How does an antibody grip a surface where nonpolar side chains lie among charged ones? The site on this target, a type II toxin-antitoxin RelE/ParE family toxin from Pseudomonadota, is mostly helical and mixes leucine, isoleucine and alanine with glutamate and arginine. A binder must cover the greasy patches while leaving each charge either water or a partner.

Target sequence: MKVEFHPDALAEYEDAAHYYAECQPGLEVRFIAAVEHTLQQISDAPESWRILEEDVHWHLTRVFHYAALYTIEKDYVLIIAVMH

Starting antibody Fv: VH: EVQLQESGPSLVKPSQTLSLTCSVTGDTNIYTPESWIRKFPGNKLEYMGYILFERFRKYHPSLKSRISITRDTSKNQHYLQLSSVTTEDTATYYCANNVMKYWGEGTLVTVSA VL: DIVLTQSPATLSVTPGDSVSLSCRASQSVGKYLHWYQQKSHESPRLLIKYASTLESGIPSRFSGSGSGTDFTLSINSVETEDFGMYFCQQSLSGPLTFGGGTKLEIK

Predicted complex (target, then binder):
């Protein structure tokens, strides 16, 4: 299933990547890989992950403990937040 | 499935700027790093850098003064520019997507007078 | 920079042999070590991620082991399609670095 980002979620994702890059060179790459793994799991089975409230689901990233919050739309998944 | 293809000149003169284009087709995900890797004669691989989002760029420290990676998301393309090339920049250049899960076919660039 | 040293540089084998390829890091990379295969006239292909996790679609005759500084890629019963170059790559710290490669060739 296709994955799309709300602009605010994309900004959160970019801000986190900047944060990790300033912490240590290359740490942001590991963070990005963890997010991509989480997005792939969501894309593969959008309805399999916990419901937070109403039609909002969430799934944690490995190691970094960021959550991707999302809604299931007709033909795609919308990522609405990327938060710690 | 994602497919990547490099394009650009195969011969560049010393001191010029090497410019390559990566075209991405298939199930594209614009939220992944789009990177360049090169393979020197003798099979040495070097990760040159990547672009993510519109302006998030990271480069190999040895290339930082000479390299630029940019993108045009409306065309599903990203670009490599390497200025002031020498014969030591002769290599096969690869683009990659999704943290090096998907690779292009590679293009040999020779730097020679 | 983290240096990855692969050995041997070349390994000559007959199809059906089992082999192990070594990658040694100049400092600990934890489990952030990945293996790629590159056959002649092809692009690199990810085989193993995070030292030991087999990438989807990769034959089970491939396996990876190790952590810290010493890593091994194993191929049980080499097939003719397995000949080519093998590279390790670390993702613990920037700049991302590759090993020098091991060429697996037919004896």
């Amino acid at each position: 299933m296709k994955v799309e980002f709300h602009p605010d979620a994309l900004a959160e994702y970019e801000d986190a990547a900047h944060y990790y890059a300033e912490c240590q060179p290359g740490l942001e790459v590991r963070f990005i890989a963890a997010v991509e793994h989480t997005l792939q799991q969501i894309s593969d089975a959008p309805e399999s992950w916990r419901i937070l409230e109403e039609d909002v689901h969430w799934h944690l990233t490995r190691v970094f403990h960021y959550a991707a919050l999302y809604t299931i739309e007709k033909d795609y998944v919308l990522i609405i937040a990327v938060m710690h | 499935e994602v497919q990547l293809q490099e394009s650009g000149p195969s011969l560049v003169k010393p001191s010029q700027t090497l410019s390559l284009t990566c075209s991405v087709t298939g199930d594209t995900n614009i939220y992944t790093p789009e990177s360049w890797i090169r393979k020197f004669p003798g099979n040495k691989l070097e990760y040159m850098g990547y672009i993510l989002f519109e302006r998030f760029r990271k480069y190999h420290p040895s290339l930082k003064s000479r390299i630029s990676i940019t993108r045009d998301t409306s065309k599903n393309q990203h670009y490599l520019q390497l200025s002031s090339v020498t014969t030591e920049d002769t290599a096969t250049y690869y683009c990659a997507n999704n943290v090096m899960k998907y690779w292009g076919e590679g293009t040999l660039v020779t730097v020679s007078a | 920079d983290i240096v990855l040293t692969q050995s041997p540089a070349t390994l000559s084998v007959t199809p059906g042999d089992s082999v192990s390829l070594s990658c040694r890091a100049s400092q600990s990379v934890g489990k952030y070590l990945h293996w790629y295969q590159q056959k002649s006239h092809e692009s690199p292909r990810l085989l193993i991620k995070y030292a030991s996790t087999l990438e989807s679609g990769i034959p089970s005759r491939f396996s990876g082991s190790g952590s810290g500084t010493d890593f091994t890629l194993s191929i049980n019963s080499v097939e003719t399609e397995d000949f080519g170059m093998y590279f390790c790559q670390q993702s613990l710290s920037g700049p991302l670095t590759f090993g020098g490669g091991t060429k697996l060739e037919i004896k």

Residues are numbered sequentially along each chain; binder residues are marked heavy or light. Every structure here is predicted, and every verdict on binding is computed from those models rather than measured.

## Design 1: heavy F53V

Heavy F53V, in CDR-H2, is predicted to be neutral. Valine keeps the ring's contacts with target Leu10 and Glu14 but gives up Tyr13, which heavy Leu52 picks up. Heavy Tyr31 trades target Leu10 for Val3 and Leu39. Neighbours seem to compensate for the smaller side chain, and the start remains the running best.

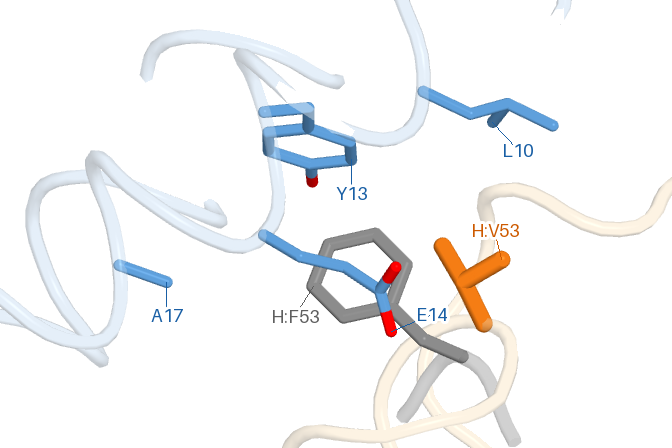
Heavy F53V is shown with the old side chain gray, the new one orange, and target Leu10, Tyr13, Glu14 and Ala17 blue. These views use one predicted model apiece and draw its polar contacts as dashes; the text follows the consensus of the predictions, so the two can differ.

## Design 2: heavy F56I, light L92N

Pairing heavy F56I in CDR-H2 with light L92N in CDR-L3 leaves the ranking about level. Isoleucine holds target Ala17 and His18 but loses Glu28, while asparagine hydrogen-bonds to target Arg30, as the leucine backbone did. Gains elsewhere, including a hydrogen bond from heavy Asn29 to target Glu36, may offset the loss. Neither swap is kept.

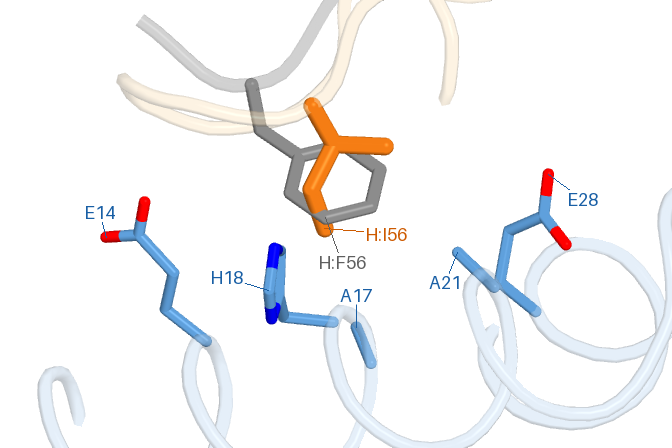
Heavy F56I appears with target Glu14, Ala17, His18, Ala21 and Glu28.

## Design 3: light L92I

With light L92I, computed binding holds steady. The backbone hydrogen bond to target Arg30 persists, and isoleucine also rests against that arginine. The added contact brings no clear benefit, and the swap is dropped.

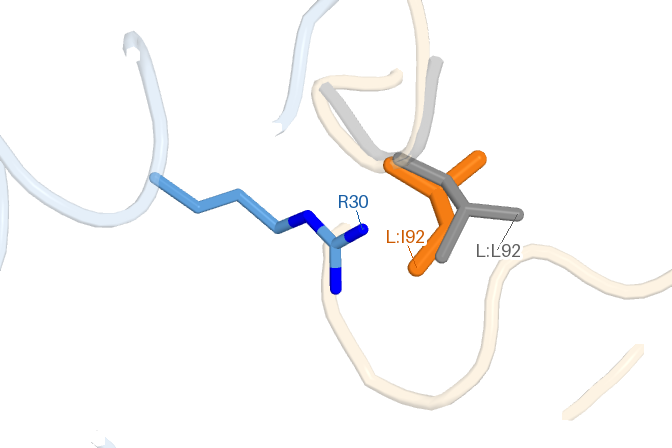
Light L92I is drawn beside target Arg30.

## Design 4: heavy T32Y, light G94Y

Heavy T32Y with light G94Y ranks worse. In the running best, the CDR-H1 threonine lies against target Glu36, and the CDR-L3 glycine bonds backbone to backbone with target Pro25. The variant cannot be placed reliably, so contacts do not reveal which tyrosine is responsible.

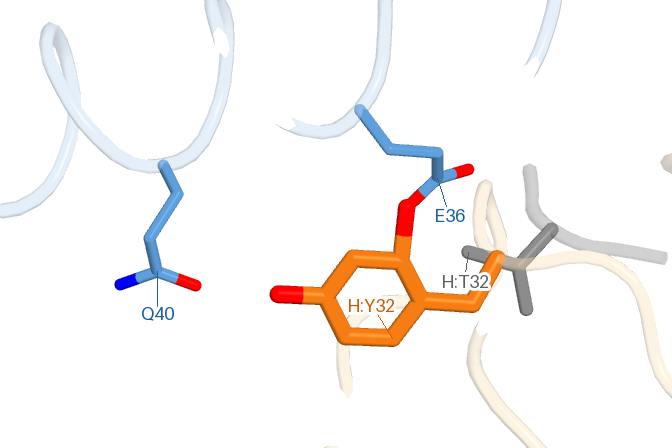
Heavy T32Y is shown with target Glu36 and Gln40.

## Design 5: light L96D

Light L96D, in CDR-L3, gives a poorer predicted binder. Leucine only grazes target Val29, yet with aspartate the model finds no dependable binding mode. The cost of taking a carboxylate out of water beside a nonpolar residue is a plausible cause.

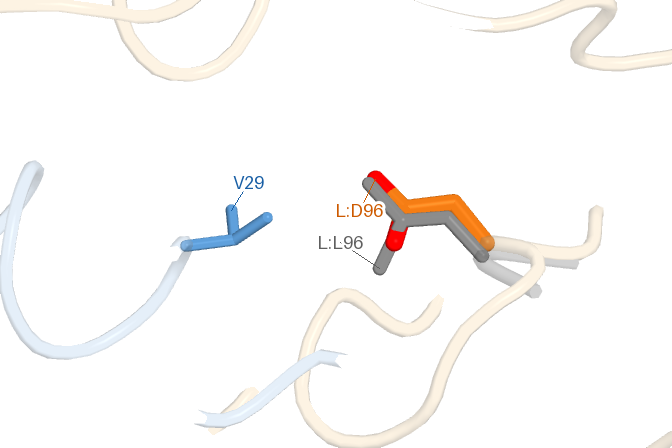
Light L96D, laid onto the earlier design's pose, is shown with target Val29.

## Design 6: heavy F56N, light Y50M

Computed binding drops sharply with heavy F56N and light Y50M. The phenylalanine spans target Ala17, His18 and Glu28, whereas the CDR-L2 tyrosine merely brushes target Ala33. Losing the broader contact may matter more, but the swaps are not separated and the new geometry is uncertain.

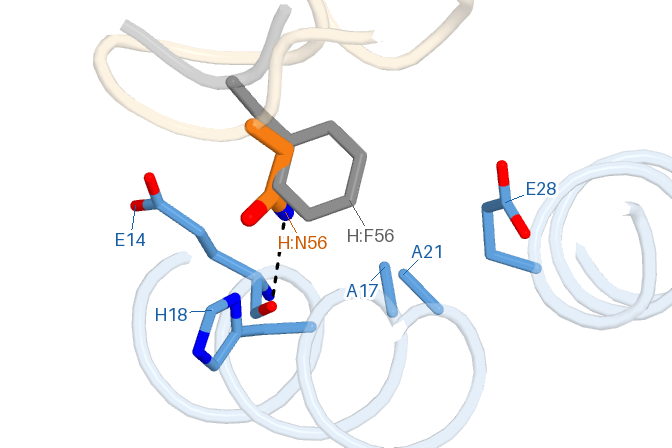
Heavy F56N appears with target Glu14, Ala17, His18, Ala21 and Glu28.

## Design 7: heavy Y31Q, heavy Y50R

Together, heavy Y31Q and Y50R are predicted to be strongly deleterious. Heavy Tyr31 in CDR-H1 covers target Phe5 and Leu10; heavy Tyr50 in CDR-H2 hydrogen-bonds to target Glu28 and leans on Val29. No trustworthy complex emerges after the swaps, perhaps because flexible polar side chains cover these nonpolar patches poorly.

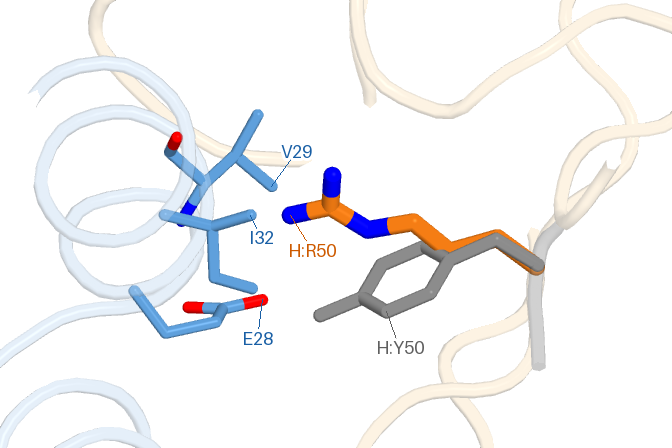
Heavy Y50R is overlaid on the earlier design's pose with target Glu28, Val29 and Ile32.

## Design 8: heavy Y50F

Heavy Y50F ranks better and becomes the running best. Removing the hydroxyl ends the hydrogen bond to target Glu28, and the ring's packing moves from Val29 to Ile32. Nearby, heavy Leu52 reaches target Tyr13, the heavy Glu54 backbone bonds to target Glu14, and heavy Arg55 bonds to the target Ala11 backbone. A wholly nonpolar ring apparently lets CDR-H2 settle more closely, which can outweigh a lost hydrogen bond.

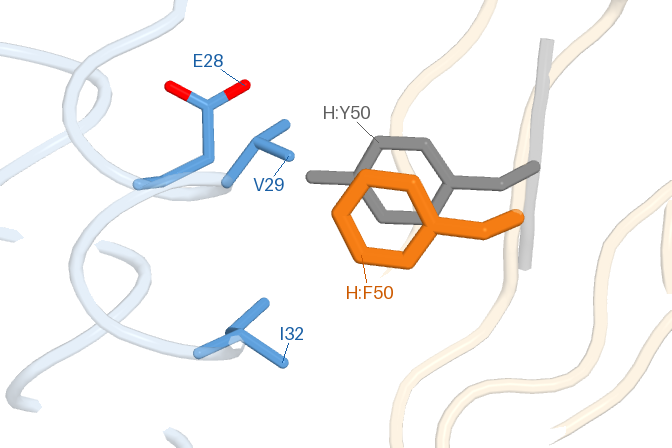
Heavy Y50F is drawn with target Glu28, Val29 and Ile32.

## Design 9: heavy F56R

Added to heavy Y50F, heavy F56R ranks far worse. The phenylalanine it replaces lies across target Ala17, His18, Ala21 and Glu28. Arginine could in principle pair with the glutamate, but the model yields no convincing arrangement. A charged group is probably a poor cover for the alanines.

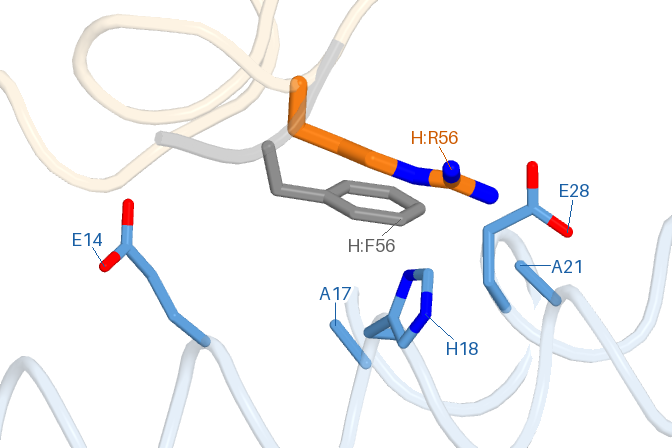
Heavy F56R is shown among target Glu14, Ala17, His18, Ala21 and Glu28.

## Design 10: heavy L52Y

Heavy L52Y makes a much poorer predicted binder. The CDR-H2 leucine nestles among target Tyr13, Glu14 and Ile32, and the tyrosine variant has no reliable placement. The space may be too tight for a long, rigid ring.

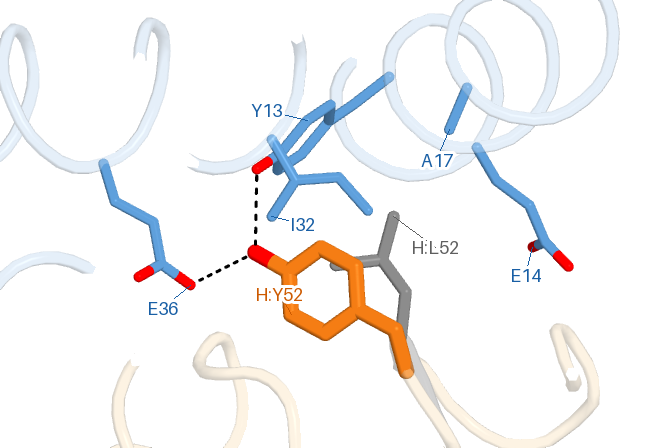
Heavy L52Y appears with target Tyr13, Glu14, Ala17, Ile32 and Glu36.

## Design 11: heavy F56L

Heavy F56L sends computed binding far down. Leucine retains target Ala17 and His18 but misses Ala21 and Glu28, and heavy Arg55 loses its bond to target Ala11. The ring's reach seems to matter in this background. Isoleucine is tolerated in design 2, but that is with heavy Tyr50 and a second swap.

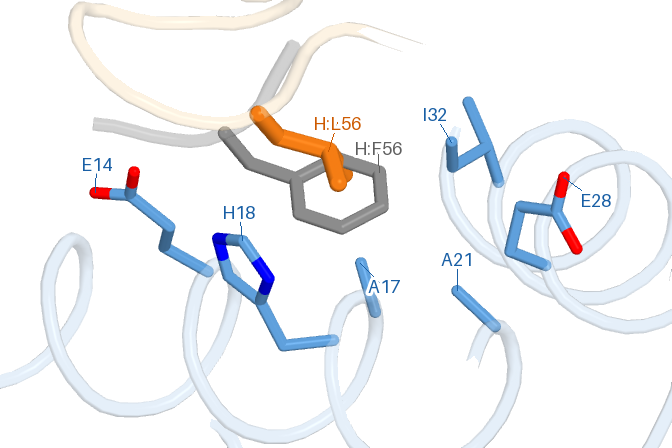
Heavy F56L is drawn with target Glu14, Ala17, His18, Ala21, Glu28 and Ile32.

## Design 12: heavy F56R, light G94F

Heavy F56R combined with light G94F is predicted to be deleterious. Arginine replaces the ring's packing with a hydrogen bond to target His18 and a salt bridge to Glu28. Light Phe94 loses glycine's bond to target Pro25 and only skims Gly26 and Val29. The binder shifts, reaching target His37 while CDR-H2 loses hydrogen bonds to target Ala11 and Glu14. The setback is smaller than with heavy F56R alone, suggesting that light G94F cushions it.

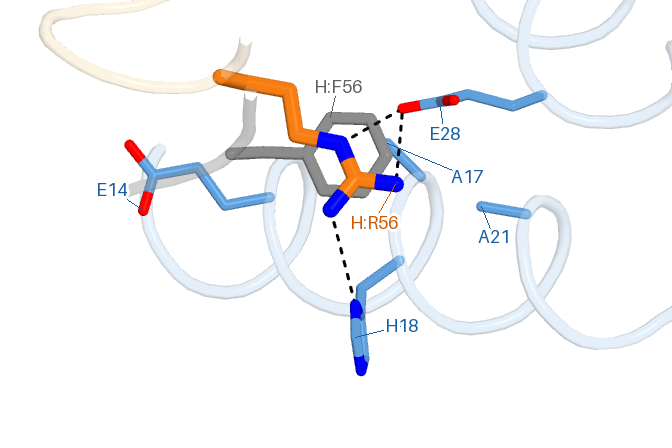
Heavy F56R appears beside target Glu14, Ala17, His18, Ala21 and Glu28.

## Design 13: heavy F56Y, light Y32N

The design carrying heavy F56Y and light Y32N ranks far worse. Heavy Tyr56 keeps target His18 and Glu28 but leaves Ala17 and Ala21. In CDR-L1, asparagine hardly reaches target Arg30, against which the tyrosine packed. Either loss could contribute.

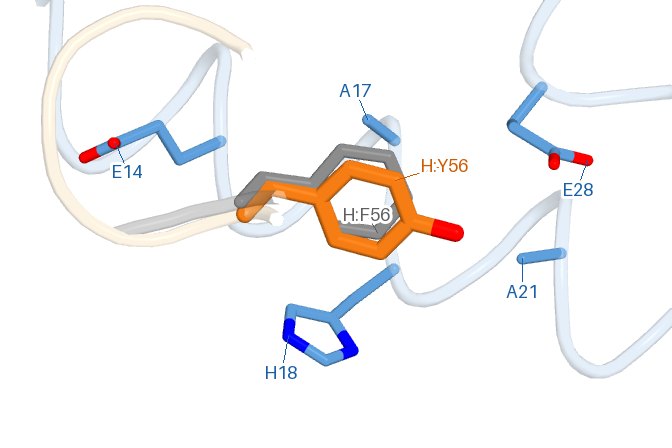
Heavy F56Y is shown with target Glu14, Ala17, His18, Ala21 and Glu28.

## Design 14: heavy F56Y, light Y32W

With heavy F56Y and light Y32W, computed binding again falls steeply. This time heavy Tyr56 preserves the phenylalanine's contacts, while light Trp32 loses target Arg30 and finds no lasting partner. That points toward the light chain swap, although a cost from the hydroxyl on heavy Tyr56 cannot be excluded.

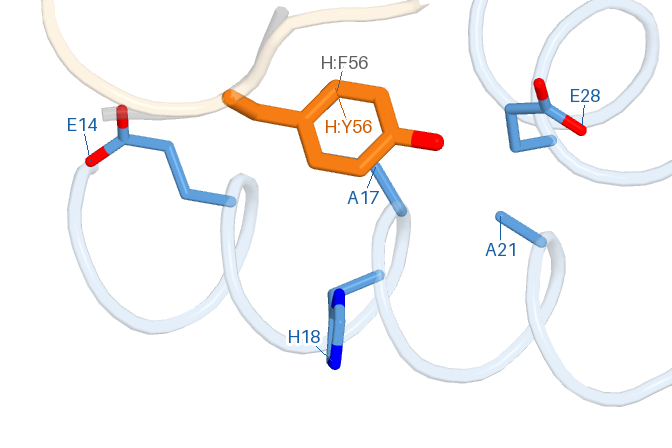
Target Glu14, Ala17, His18, Ala21 and Glu28 are drawn with heavy F56Y.

## Design 15: heavy F56K

Heavy F56K is predicted to be highly deleterious. The ring over target Ala17, His18, Ala21 and Glu28 is gone, and the complex is too uncertain to assign new contacts. As with arginine, a positive charge near glutamate seems no substitute for broad packing.

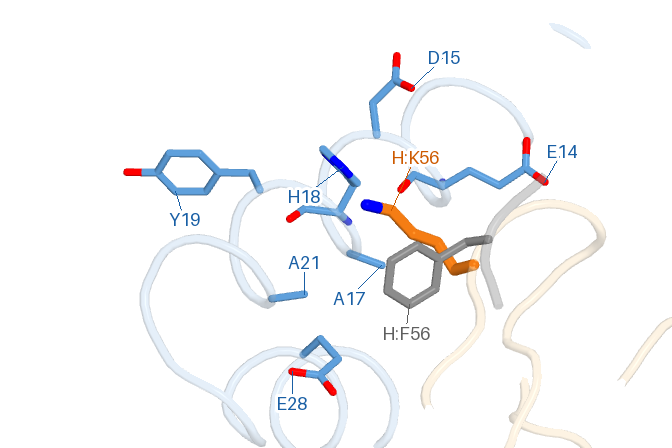
Heavy F56K is laid onto the earlier design's pose, with target residues including Glu14, Ala17, His18, Ala21 and Glu28.

## Design 16: heavy F53V, light L92Y

Computed binding goes up with heavy F53V and light L92Y, and both join heavy Y50F in the running best. Valine keeps target Leu10 and Glu14 while releasing Phe5 and Tyr13; heavy Ile30 gains target Leu10, and heavy Tyr31 gains target Leu39. Light Tyr92 retains the leucine's packing and backbone bond with target Arg30. Aromatic rings pair well with arginine, and the neutral result of design 1 hints that tyrosine helps, but the background differs, so the credit stays with the pair.

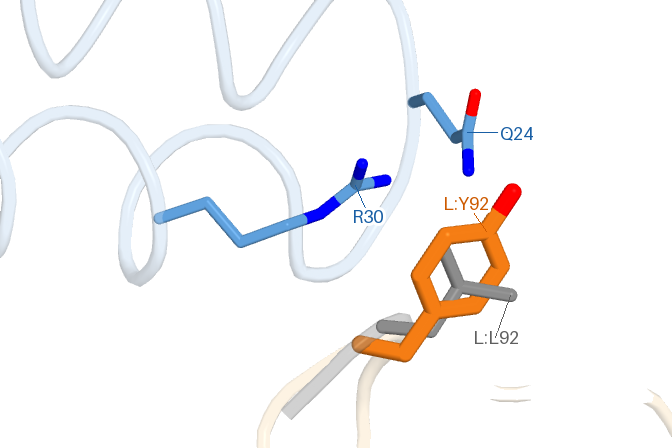
Light L92Y is shown with target Gln24 and Arg30.

## Design 17: heavy P33Y, heavy F56R

Heavy P33Y plus heavy F56R yields a far poorer predicted binder. In CDR-H1, tyrosine adds target Glu36 to proline's contact with Ile32, but the loop's other contacts rearrange, and heavy Tyr31 loses target Val3 and Phe5. Arginine bonds to target His18 and forms a salt bridge with Glu28 while abandoning Glu14, Ala17 and Ala21. The new contacts apparently fail to repay the lost ones.

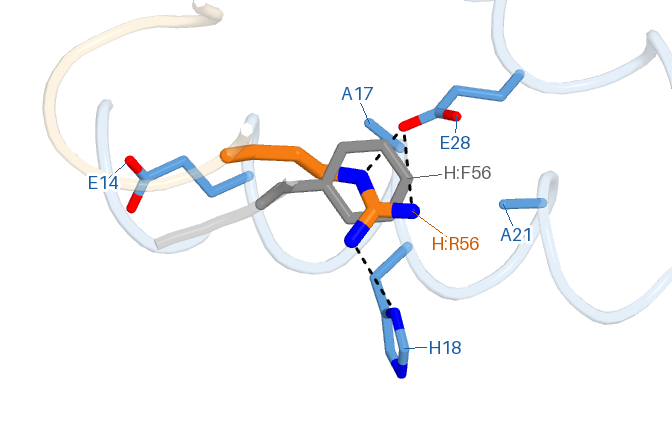
Heavy F56R is drawn with target Glu14, Ala17, His18, Ala21 and Glu28.

## Design 18: light G94F

Light G94F is predicted to be beneficial and is carried forward. Glycine's backbone bond to target Pro25 gives way to packing on that proline, a good partner for an aromatic ring. In CDR-H1, heavy Thr28 gains a backbone-to-backbone bond with target Val3, and heavy Thr32 bonds to target Glu36. Heavy Tyr31 leaves target Val3 and Leu39 and takes over Leu10 from heavy Ile30. Some of the gain may therefore arise far from the swap.

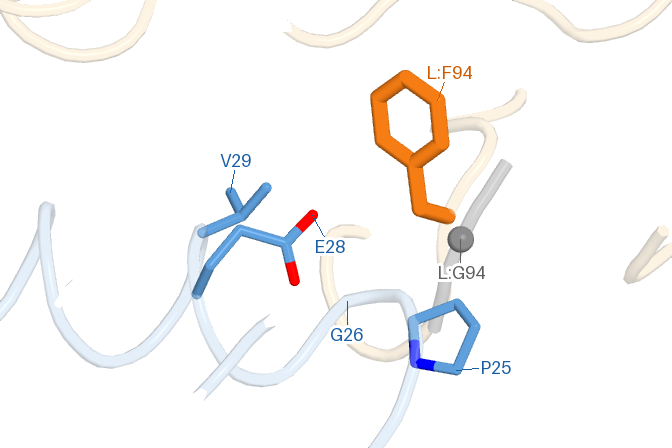
Light G94F appears with target Pro25, Gly26, Glu28 and Val29.

## What the predictions favor

Design 18 is the overall best, carrying heavy Y50F and F53V with light L92Y and G94F. It ranks far better than the start, and its interface is predicted with moderate confidence.

Final sequence: VH: EVQLQESGPSLVKPSQTLSLTCSVTGDTNIYTPESWIRKFPGNKLEYMGFILVERFRKYHPSLKSRISITRDTSKNQHYLQLSSVTTEDTATYYCANNVMKYWGEGTLVTVSA VL: DIVLTQSPATLSVTPGDSVSLSCRASQSVGKYLHWYQQKSHESPRLLIKYASTLESGIPSRFSGSGSGTDFTLSINSVETEDFGMYFCQQSYSFPLTFGGGTKLEIK

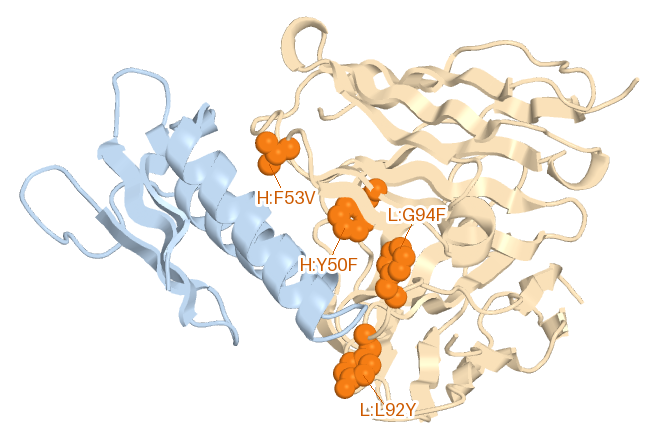
The whole final complex is shown with the target pale blue, the binder pale orange, and side chains that differ from the start as orange spheres.

The predictions favor a nonpolar CDR-H2 core: heavy Phe50 on target Val29 and Ile32, heavy Leu52 against target Tyr13 and Ile32, and heavy Phe56 across target Glu14, Ala17, His18, Ala21 and Glu28. Valine suffices at heavy 53. The target's glutamates find partners in neighbouring side chains, with salt bridges from heavy Arg55 to target Glu14 and from heavy Lys58 to target Glu28.

Around that core, heavy Tyr31 covers target Phe5 and Leu10, while compact heavy Thr32, Pro33 and Val99 meet the helix around target Glu36. The light chain is favored with Tyr32 and Tyr92 against target Arg30, Phe94 on target Pro25, and Leu96 on target Val29.

The models disfavor positive charge or leucine at heavy 56, tyrosine at heavy 52, and aspartate at light 96. Replacing heavy Tyr31 or light Tyr32, or enlarging heavy Thr32 or Pro33, also looks risky, though that evidence comes only from paired swaps. Overall, predicted binding is best served by well-fitted nonpolar side chains, with polar contacts added where they cost little packing.